Researcher: The target is a DUF2380 domain-containing protein from Acidobacteriota. The site mixes cysteine-rich loops and aromatic side chains with charges of both signs, so a binder has to cover nonpolar surface while accommodating the polar groups beside it. Our candidate is a 65-residue helical minibinder.

The target sequence: MRRASVWLVMVCALSGCASDPVPFTDAKAQTLEFIGWEQEIRLTPQQEAVKRAALEALPAACCGDNSAYTCCCPCNLSRSIWGLSQYLVAKQNYSASQVKDKVSEWVAFVNPKGFSGDSCYRGGCPRPFSENGCGGMNPNQVSF

The starting binder: QSPEVRDLKRRFRIQIEEVRREFGGDEAEYYRNSRDLRFEFVLEFFQLGLSKEQFRAFQRFLRSA

This is the structural model for those sequences.
């Protein structure tokens, strides 16, 4: 008579279906939400190291000779990336690899056509997202 | 190099040294204050309306100073 093993397998399968704590559905609303997380969430030194490891492995979307960790300007795209990373590390205990992959998905979701990799140097930091910019540099006035 | 950029670099060197003196004993505060200072100087640089090559060079200066 076999039994508990079957139940445990079913529970694991159901749990695996609801694994994404931050599904991307609304670029405007979530940009604002993630900028808020950057302002609100403070990382421990250990958590900051995870964020740094993840984001230093990615080129900044609008200034590709910089990492996503530092970027070239305090643009709202970068703030949203920093905020998303802070949430994933502090509230979801993501590894650096998981943060890196999720951030890459976010950048592709925000601009499916892709950033040029030198938009910052072409005036992209103050330019709206709708004009292939990085959404301005004021976190209280995102330029869509 | 333009006189405006030379002045920005001179002022940044002075101010980043002040940040080191005030916050150098606290690495988290030094990081936050030096980052905020770099961003202030980026905003000033944009008001000059210079080329992308000059901005890229200025960014390298801020990271290295």
């Amino acid at each position: 008579m076999r039994r508990a093993s079957v139940w445990l397998v079913m529970v694991c399968a159901l749990s695996g279906c609801a694994s994404d704590p931050v599904p991307f559905t609304d670029a405007k609303a979530q940009t604002l939400e993630f900028i808020g997380w950057e302002q609100e969430i403070r990382l421990t030194p250990q958590q900051e190291a995870v964020k740094r490891a993840a984001l230093e492995a990615l080129p900044a979307a609008c200034c590709g000779d910089n990492s996503a960790y530092t970027c070239c300007c305090p643009c709202n795209l970068s703030r949203s990336i920093w905020g998303l990373s802070q949430y994933l590390v502090a509230k979801q205990n993501y590894s650096a690899s998981q943060v890196k992959d999720k951030v890459s998905e976010w950048v592709a979701f925000v601009n499916p056509k892709g950033f040029s990799g030198d938009s910052c140097y072409r005036g992209g930091c103050p330019r709206p997202f709708s004009e292939n910019g990085c959404g301005g540099m004021n976190p209280n006035q995102v330029s869509f | 190099q333009s006189p405006e950029v030379r002045d920005l670099k001179r002022r940044f060197r002075i101010q980043i040294e002040e940040v080191r003196r005030e916050f150098g004993g606290d690495e988290a505060e030094y990081y936050r204050n030096s980052r905020d200072l770099r961003f202030e100087f980026v905003l000033e640089f944009f008001q000059l309306g210079l080329s992308k090559e000059q901005f890229r060079a200025f960014q390298r200066f801020l990271r290295s100073a």

Where does it sit?

Modeller: Every structure and change in binding here is computed, not measured. On binder helix 2, Phe39, Val42, Leu43 and Phe46 cover a patch that includes target Cys73, Pro74, Trp82 and Met137. Helix 3 runs past target Cys120, Tyr121 and Arg122 to Asn66. Each round is compared with the parent sequence, the best design up to that point.

Researcher: Is the binder better or worse after L43W?

Modeller: It is predicted to bind worse, so Leu43 stays. That leucine, on helix 2, rests against target Met137. With tryptophan the binder has no reliable modelled position. The bulky ring may fit poorly in this sequence, but there are no contacts to confirm that.

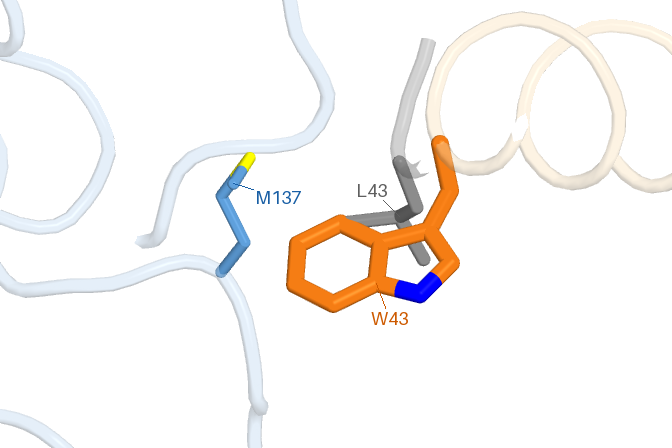
L43W beside target Met137, with the old side chain in gray, the new one in orange and the target in blue. Throughout, dashed lines are the polar contacts of just the one model drawn; only those that persist from model to model count as bonds in the text.

Researcher: Characterise the effect of I14A on binding.

Modeller: Neutral: predicted binding is about the same, and the parent sequence stands. Ile14, on helix 1, has no lasting contact with the target. The mutant's placement is uncertain, so I would read little into it.

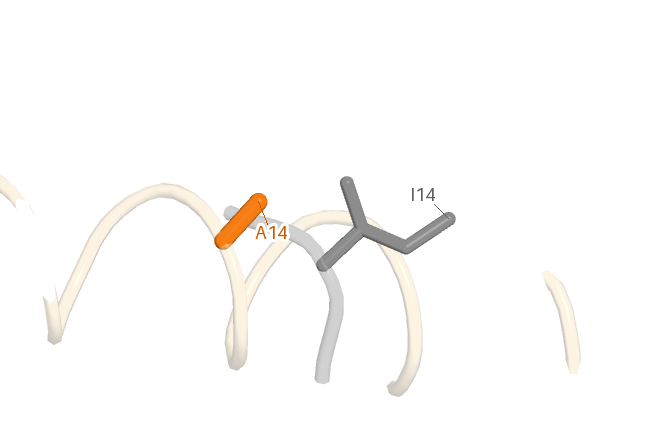
I14A, with no target residue near enough to be drawn.

Researcher: How would F39M and K52A together change engagement with the target?

Modeller: They are predicted to strengthen it, and both are carried forward. On helix 2, Phe39 lies against target Pro74 and Trp82; methionine keeps those and also reaches Cys73. On helix 3, Lys52 touches target Tyr121 and Arg122, while alanine touches only the tyrosine. A flexible methionine may follow the loop better, and losing the lysine may relieve repulsion from the arginine, but the credit cannot be divided.

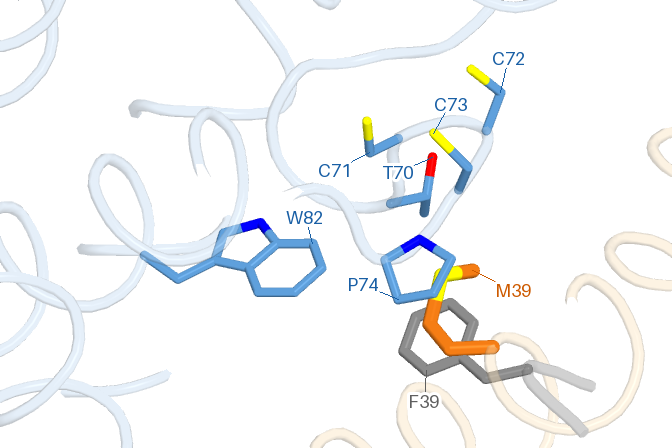
F39M with target Cys73, Pro74, Trp82 and neighbouring loop residues.

Researcher: Tell me whether F46M affects binding.

Modeller: It seems to: predicted binding improves, and Met46 joins the parent sequence. Phe46, on helix 2, meets target Cys125 and Met137, whereas methionine here meets only Met137. The contacts don't explain the gain, though a pliable chain may settle more easily than a rigid ring among these sulfur-containing residues.

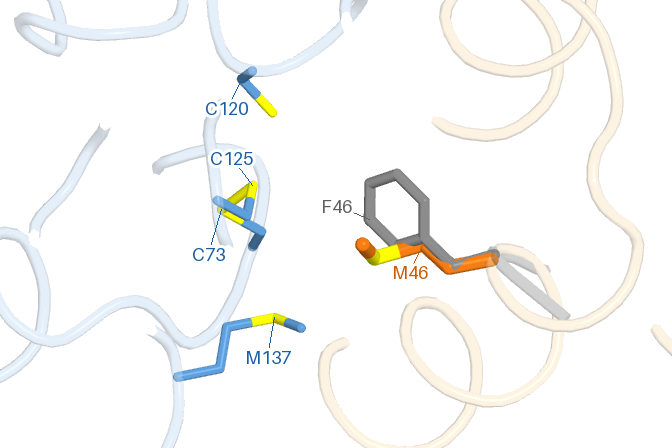
F46M with target Cys73, Cys120, Cys125 and Met137.

Researcher: Does Q59M do anything to binding at all?

Modeller: Not really; it is predicted to be about neutral, so Gln59 remains. This helix 3 glutamine lies against target Cys72 and Tyr121 and hydrogen-bonds to the Cys72 backbone. Methionine keeps the packing without the bond. Meanwhile, binder Arg56 gains a salt bridge to target Asp118 but comes near the positive Arg122. These changes may cancel.

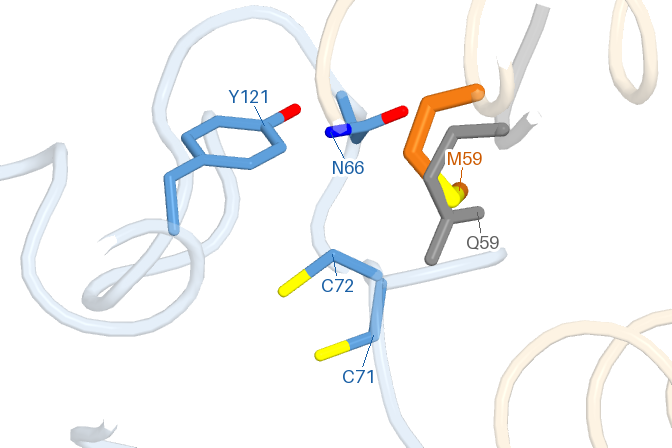
Q59M with target Asn66, Cys71, Cys72 and Tyr121.

Researcher: How would you describe the impact of R63K?

Modeller: Negative, by the prediction, so Arg63 stays. From helix 3 it hydrogen-bonds to target Asn66. Lysine does too, and adds a bond to the backbone of target Asp65, so local contacts don't account for the decline. Farther away, binder Ala28 loses touch with target Glu48, which may reflect a shift of the whole binder.

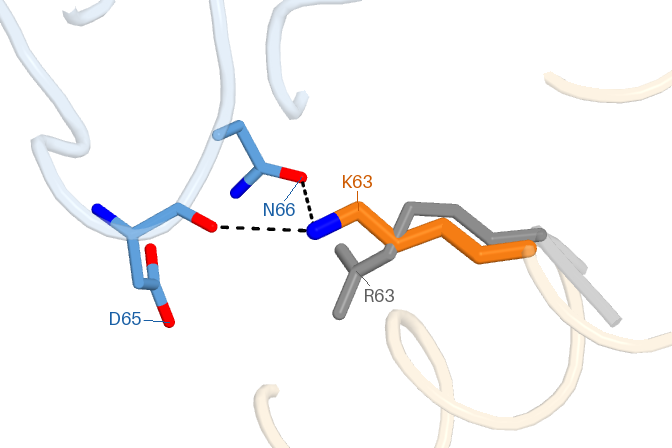
R63K with target Asp65 and Asn66.

Researcher: Is the binder better or worse after A52L?

Modeller: It is predicted to bind far worse, and the parent sequence keeps alanine. Ala52 touches target Tyr121, and leucine extends to Arg122 as well, as the original lysine does. I infer that space is tight here and a larger side chain keeps helix 3 from seating well.

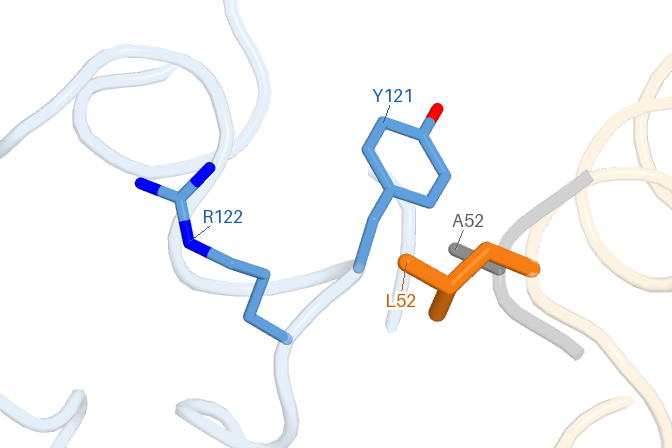
A52L with target Tyr121 and Arg122.

Researcher: Characterise the effect of Y31E.

Modeller: Favourable: modelled binding improves, and Glu31 is carried forward. Tyr31, on helix 2, lies against target Arg52 and Tyr69 and hydrogen-bonds to the arginine. Glutamate lies against target Glu48 and Tyr69. A negative charge could suit the nearby target Lys51 and Arg52, but no salt bridge appears in this round, so that is conjecture.

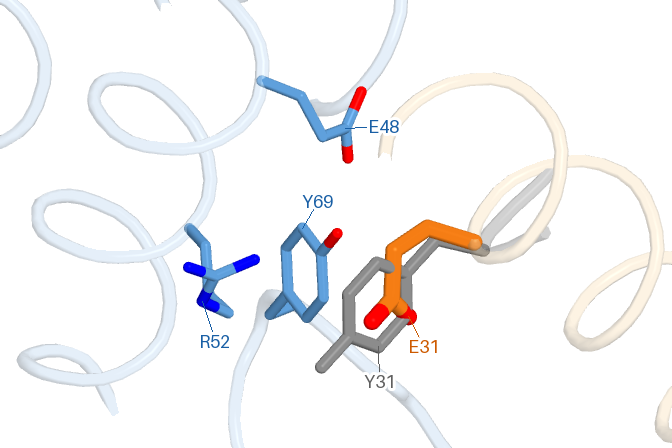
Y31E with target Glu48, Arg52 and Tyr69.

Researcher: How would R32F change engagement?

Modeller: It is predicted to weaken it greatly, so Arg32 stays. This helix 2 arginine lies against target Arg42 despite their shared charge. Phenylalanine keeps the contact and removes the repulsion, yet binder Gln59 loses contact with target Tyr121. Arginine may supply polar interactions that a purely nonpolar ring cannot.

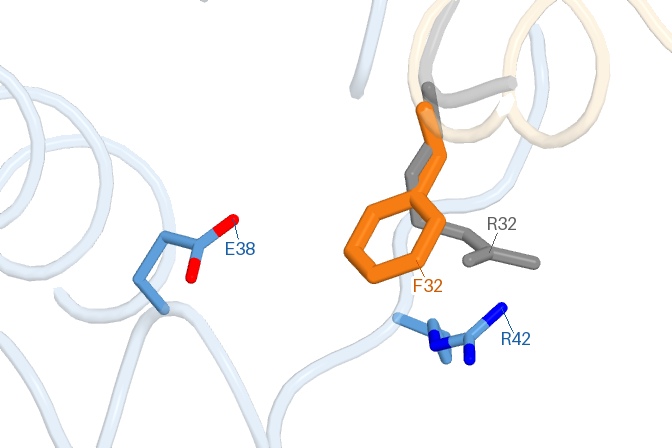
R32F with target Glu38 and Arg42.

Researcher: Tell me whether V42I with A52M affects binding.

Modeller: It seems to: predicted binding weakens sharply, and neither is kept. Residue 42, on helix 2, still meets target Cys73, and residue 52 still meets target Tyr121. Elsewhere, binder Glu31 gives up target Tyr69 and forms a salt bridge with Arg52, while binder Gln59 trades packing against Tyr121 for a hydrogen bond to it. The added bulk may displace the helices. That would agree with A52L, but neither mutation is isolated here.

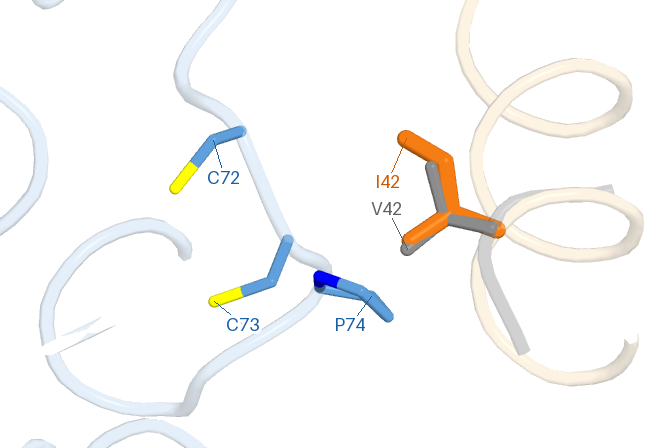
V42I with target Cys72, Cys73 and Pro74.

Researcher: Does M39L do anything to binding?

Modeller: Yes, it is predicted to weaken it, so Met39 remains. In the current parent sequence, methionine touches target Cys73 and Pro74; leucine touches those and Trp82. The extra contact brings no benefit, perhaps because an unbranched chain fits the loop more comfortably.

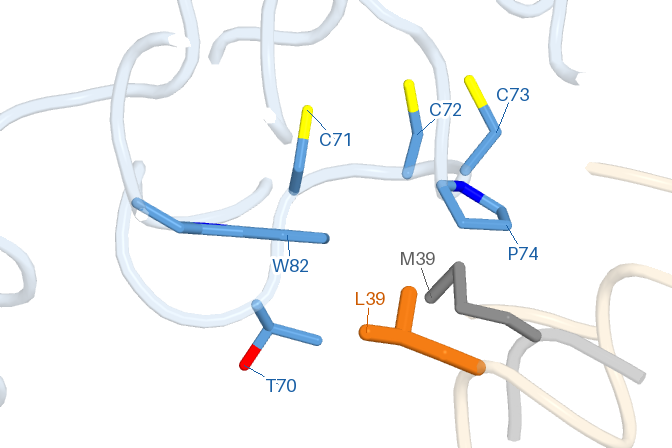
M39L with target Cys73, Pro74, Trp82 and neighbouring loop residues.

Researcher: How would you describe the impact of K9R, E27T, D36A and Q59M together?

Modeller: Positive, by the prediction, and all four enter the parent sequence. Position 9 on helix 1 and position 36 on helix 2 have no persistent target contact before or after. Glu27, on helix 2, has a salt bridge to target Arg52, whereas threonine only grazes target Pro45 and Glu48, and binder Glu31 now pairs with that arginine. Met59 again keeps target Cys72 and Tyr121 without the backbone bond. Q59M alone is about neutral on an earlier parent sequence, and no single mutation can claim this gain.

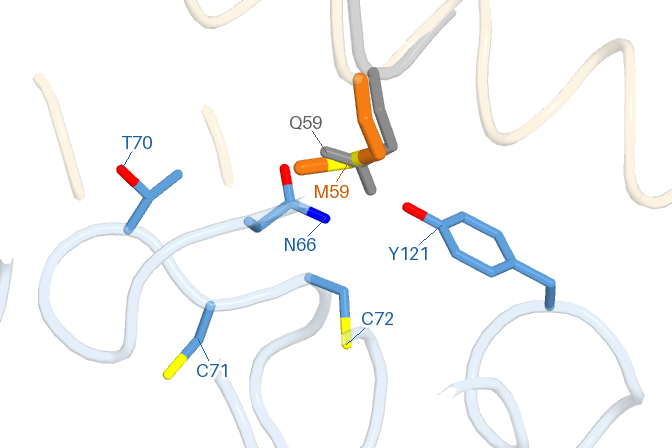
Q59M with target Asn66, Thr70, Cys71, Cys72 and Tyr121.

Researcher: Is the binder better or worse after R32K?

Modeller: It is predicted to bind far worse, and Arg32 is retained. The arginine now hydrogen-bonds to the backbone of target Glu38 while lying against Arg42. Lysine loses the bond and the packing but remains near that positive charge. Arginine's flat, hydrogen-bonding end seems to offer something that charge alone does not.

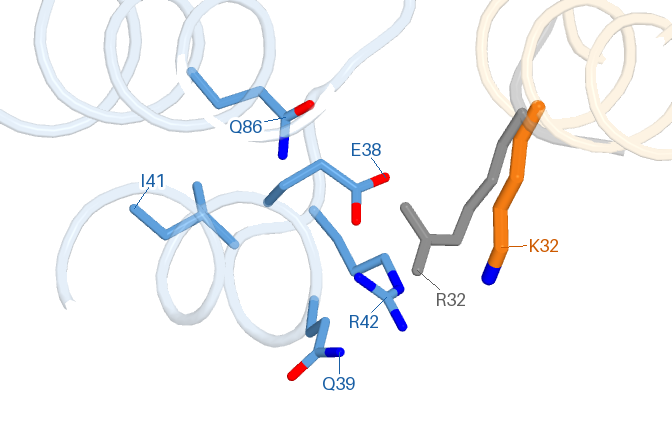
R32K with target Glu38, Arg42 and their neighbours.

Researcher: Characterise the effect of M46D.

Modeller: Strongly unfavourable in the prediction, so Met46 stays. Methionine here nestles against target Cys125 and Met137, while aspartate holds no stable contact. Binder Phe55 also loses target Cys120, and binder Met59 loses target Tyr121. A short, charged side chain is costly to bury against nonpolar surface, and the disruption appears to spread to helix 3.

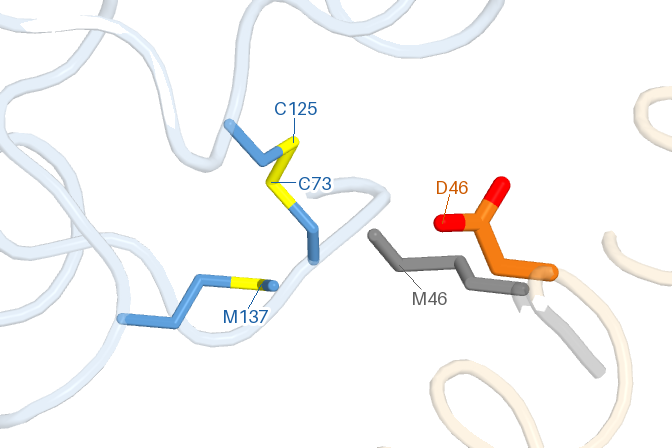
M46D with target Cys73, Cys125 and Met137.

Researcher: How would E31D and R56G change engagement?

Modeller: They are predicted to weaken it, and both are dropped. Glu31 touches target Glu48 and Tyr69 and forms a salt bridge with Arg52; the shorter aspartate sustains none of this. Arg56, on helix 3, rests against target Tyr121 near Arg122, whereas glycine merely brushes that region. Binder Arg63 also loses its bond to target Asn66. Lost reach could matter at either position, as could glycine's tendency to loosen a helix.

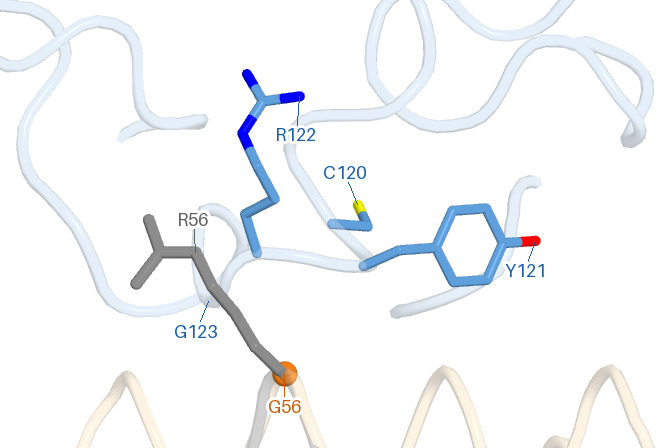
R56G, with the old binder laid onto the new pose, beside target Cys120, Tyr121, Arg122 and Gly123.

Researcher: Tell me whether E17A, R32H, L43W and F55L together affect binding.

Modeller: They don't appear to: predicted binding is about the same, so the parent sequence stands. Position 17, on helix 1, has no regular target contact either way. His32 only skims target Glu38, without arginine's hydrogen bond or its repulsion from Arg42. Trp43 meets target Pro74 and Met137, as leucine does. On helix 3, Leu55 keeps target Tyr121 but loses Cys120. Gains could mask losses, but evidently Arg32 is replaceable and Trp43 tolerable in some settings.

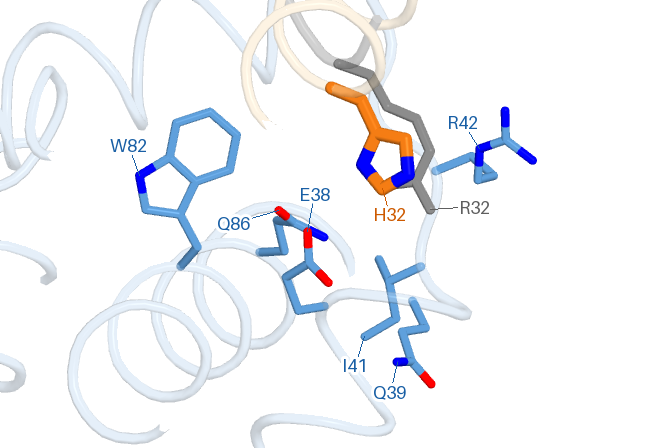
R32H with target Glu38, Arg42, Trp82 and their neighbours.

Researcher: Which design is best overall?

Modeller: The one from round 12, carrying K9R, E27T, Y31E, D36A, F39M, F46M, K52A and Q59M. It is predicted to bind far better than the start, with a confidently modelled interface.

Its sequence: QSPEVRDLRRRFRIQIEEVRREFGGDTAEYERNSRALRMEFVLEFMQLGLSAEQFRAFMRFLRSA

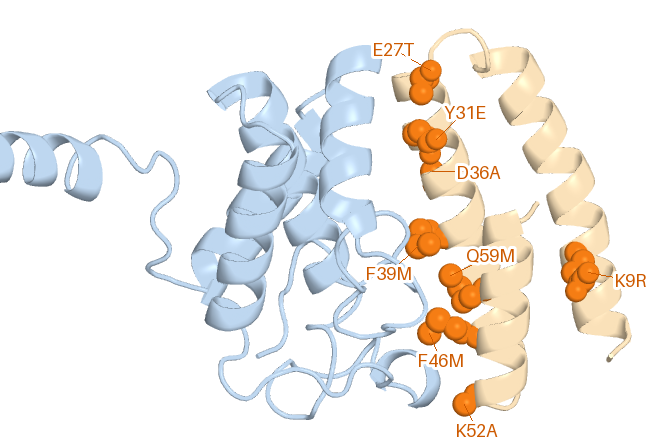
The final complex, with the target in pale blue, the binder in pale orange and side chains that differ from the start as orange spheres.

Researcher: What does this target want from a binder?

Modeller: The predictions favor a nonpolar, partly flexible face on helix 2: Met39, Val42, Leu43 and Met46 over target Cys73, Pro74, Cys125 and Met137. On helix 3 they favor a small residue at 52, with Phe55, Arg56 and methionine or glutamine at 59 around target Tyr121.

At the polar edges, they favor Glu31 reaching target Arg52, Arg32 beside the backbone of target Glu38, and Arg63 at target Asn66. Binder Ala28 and Arg35 also take part, though neither is varied.

They argue against bulk at binder position 52, aspartate at 46, leucine at 39, phenylalanine at 32, and lysine in place of arginine at 32 or 63. Extra contacts do not reliably improve predicted binding here; how well each side chain fits seems to matter more.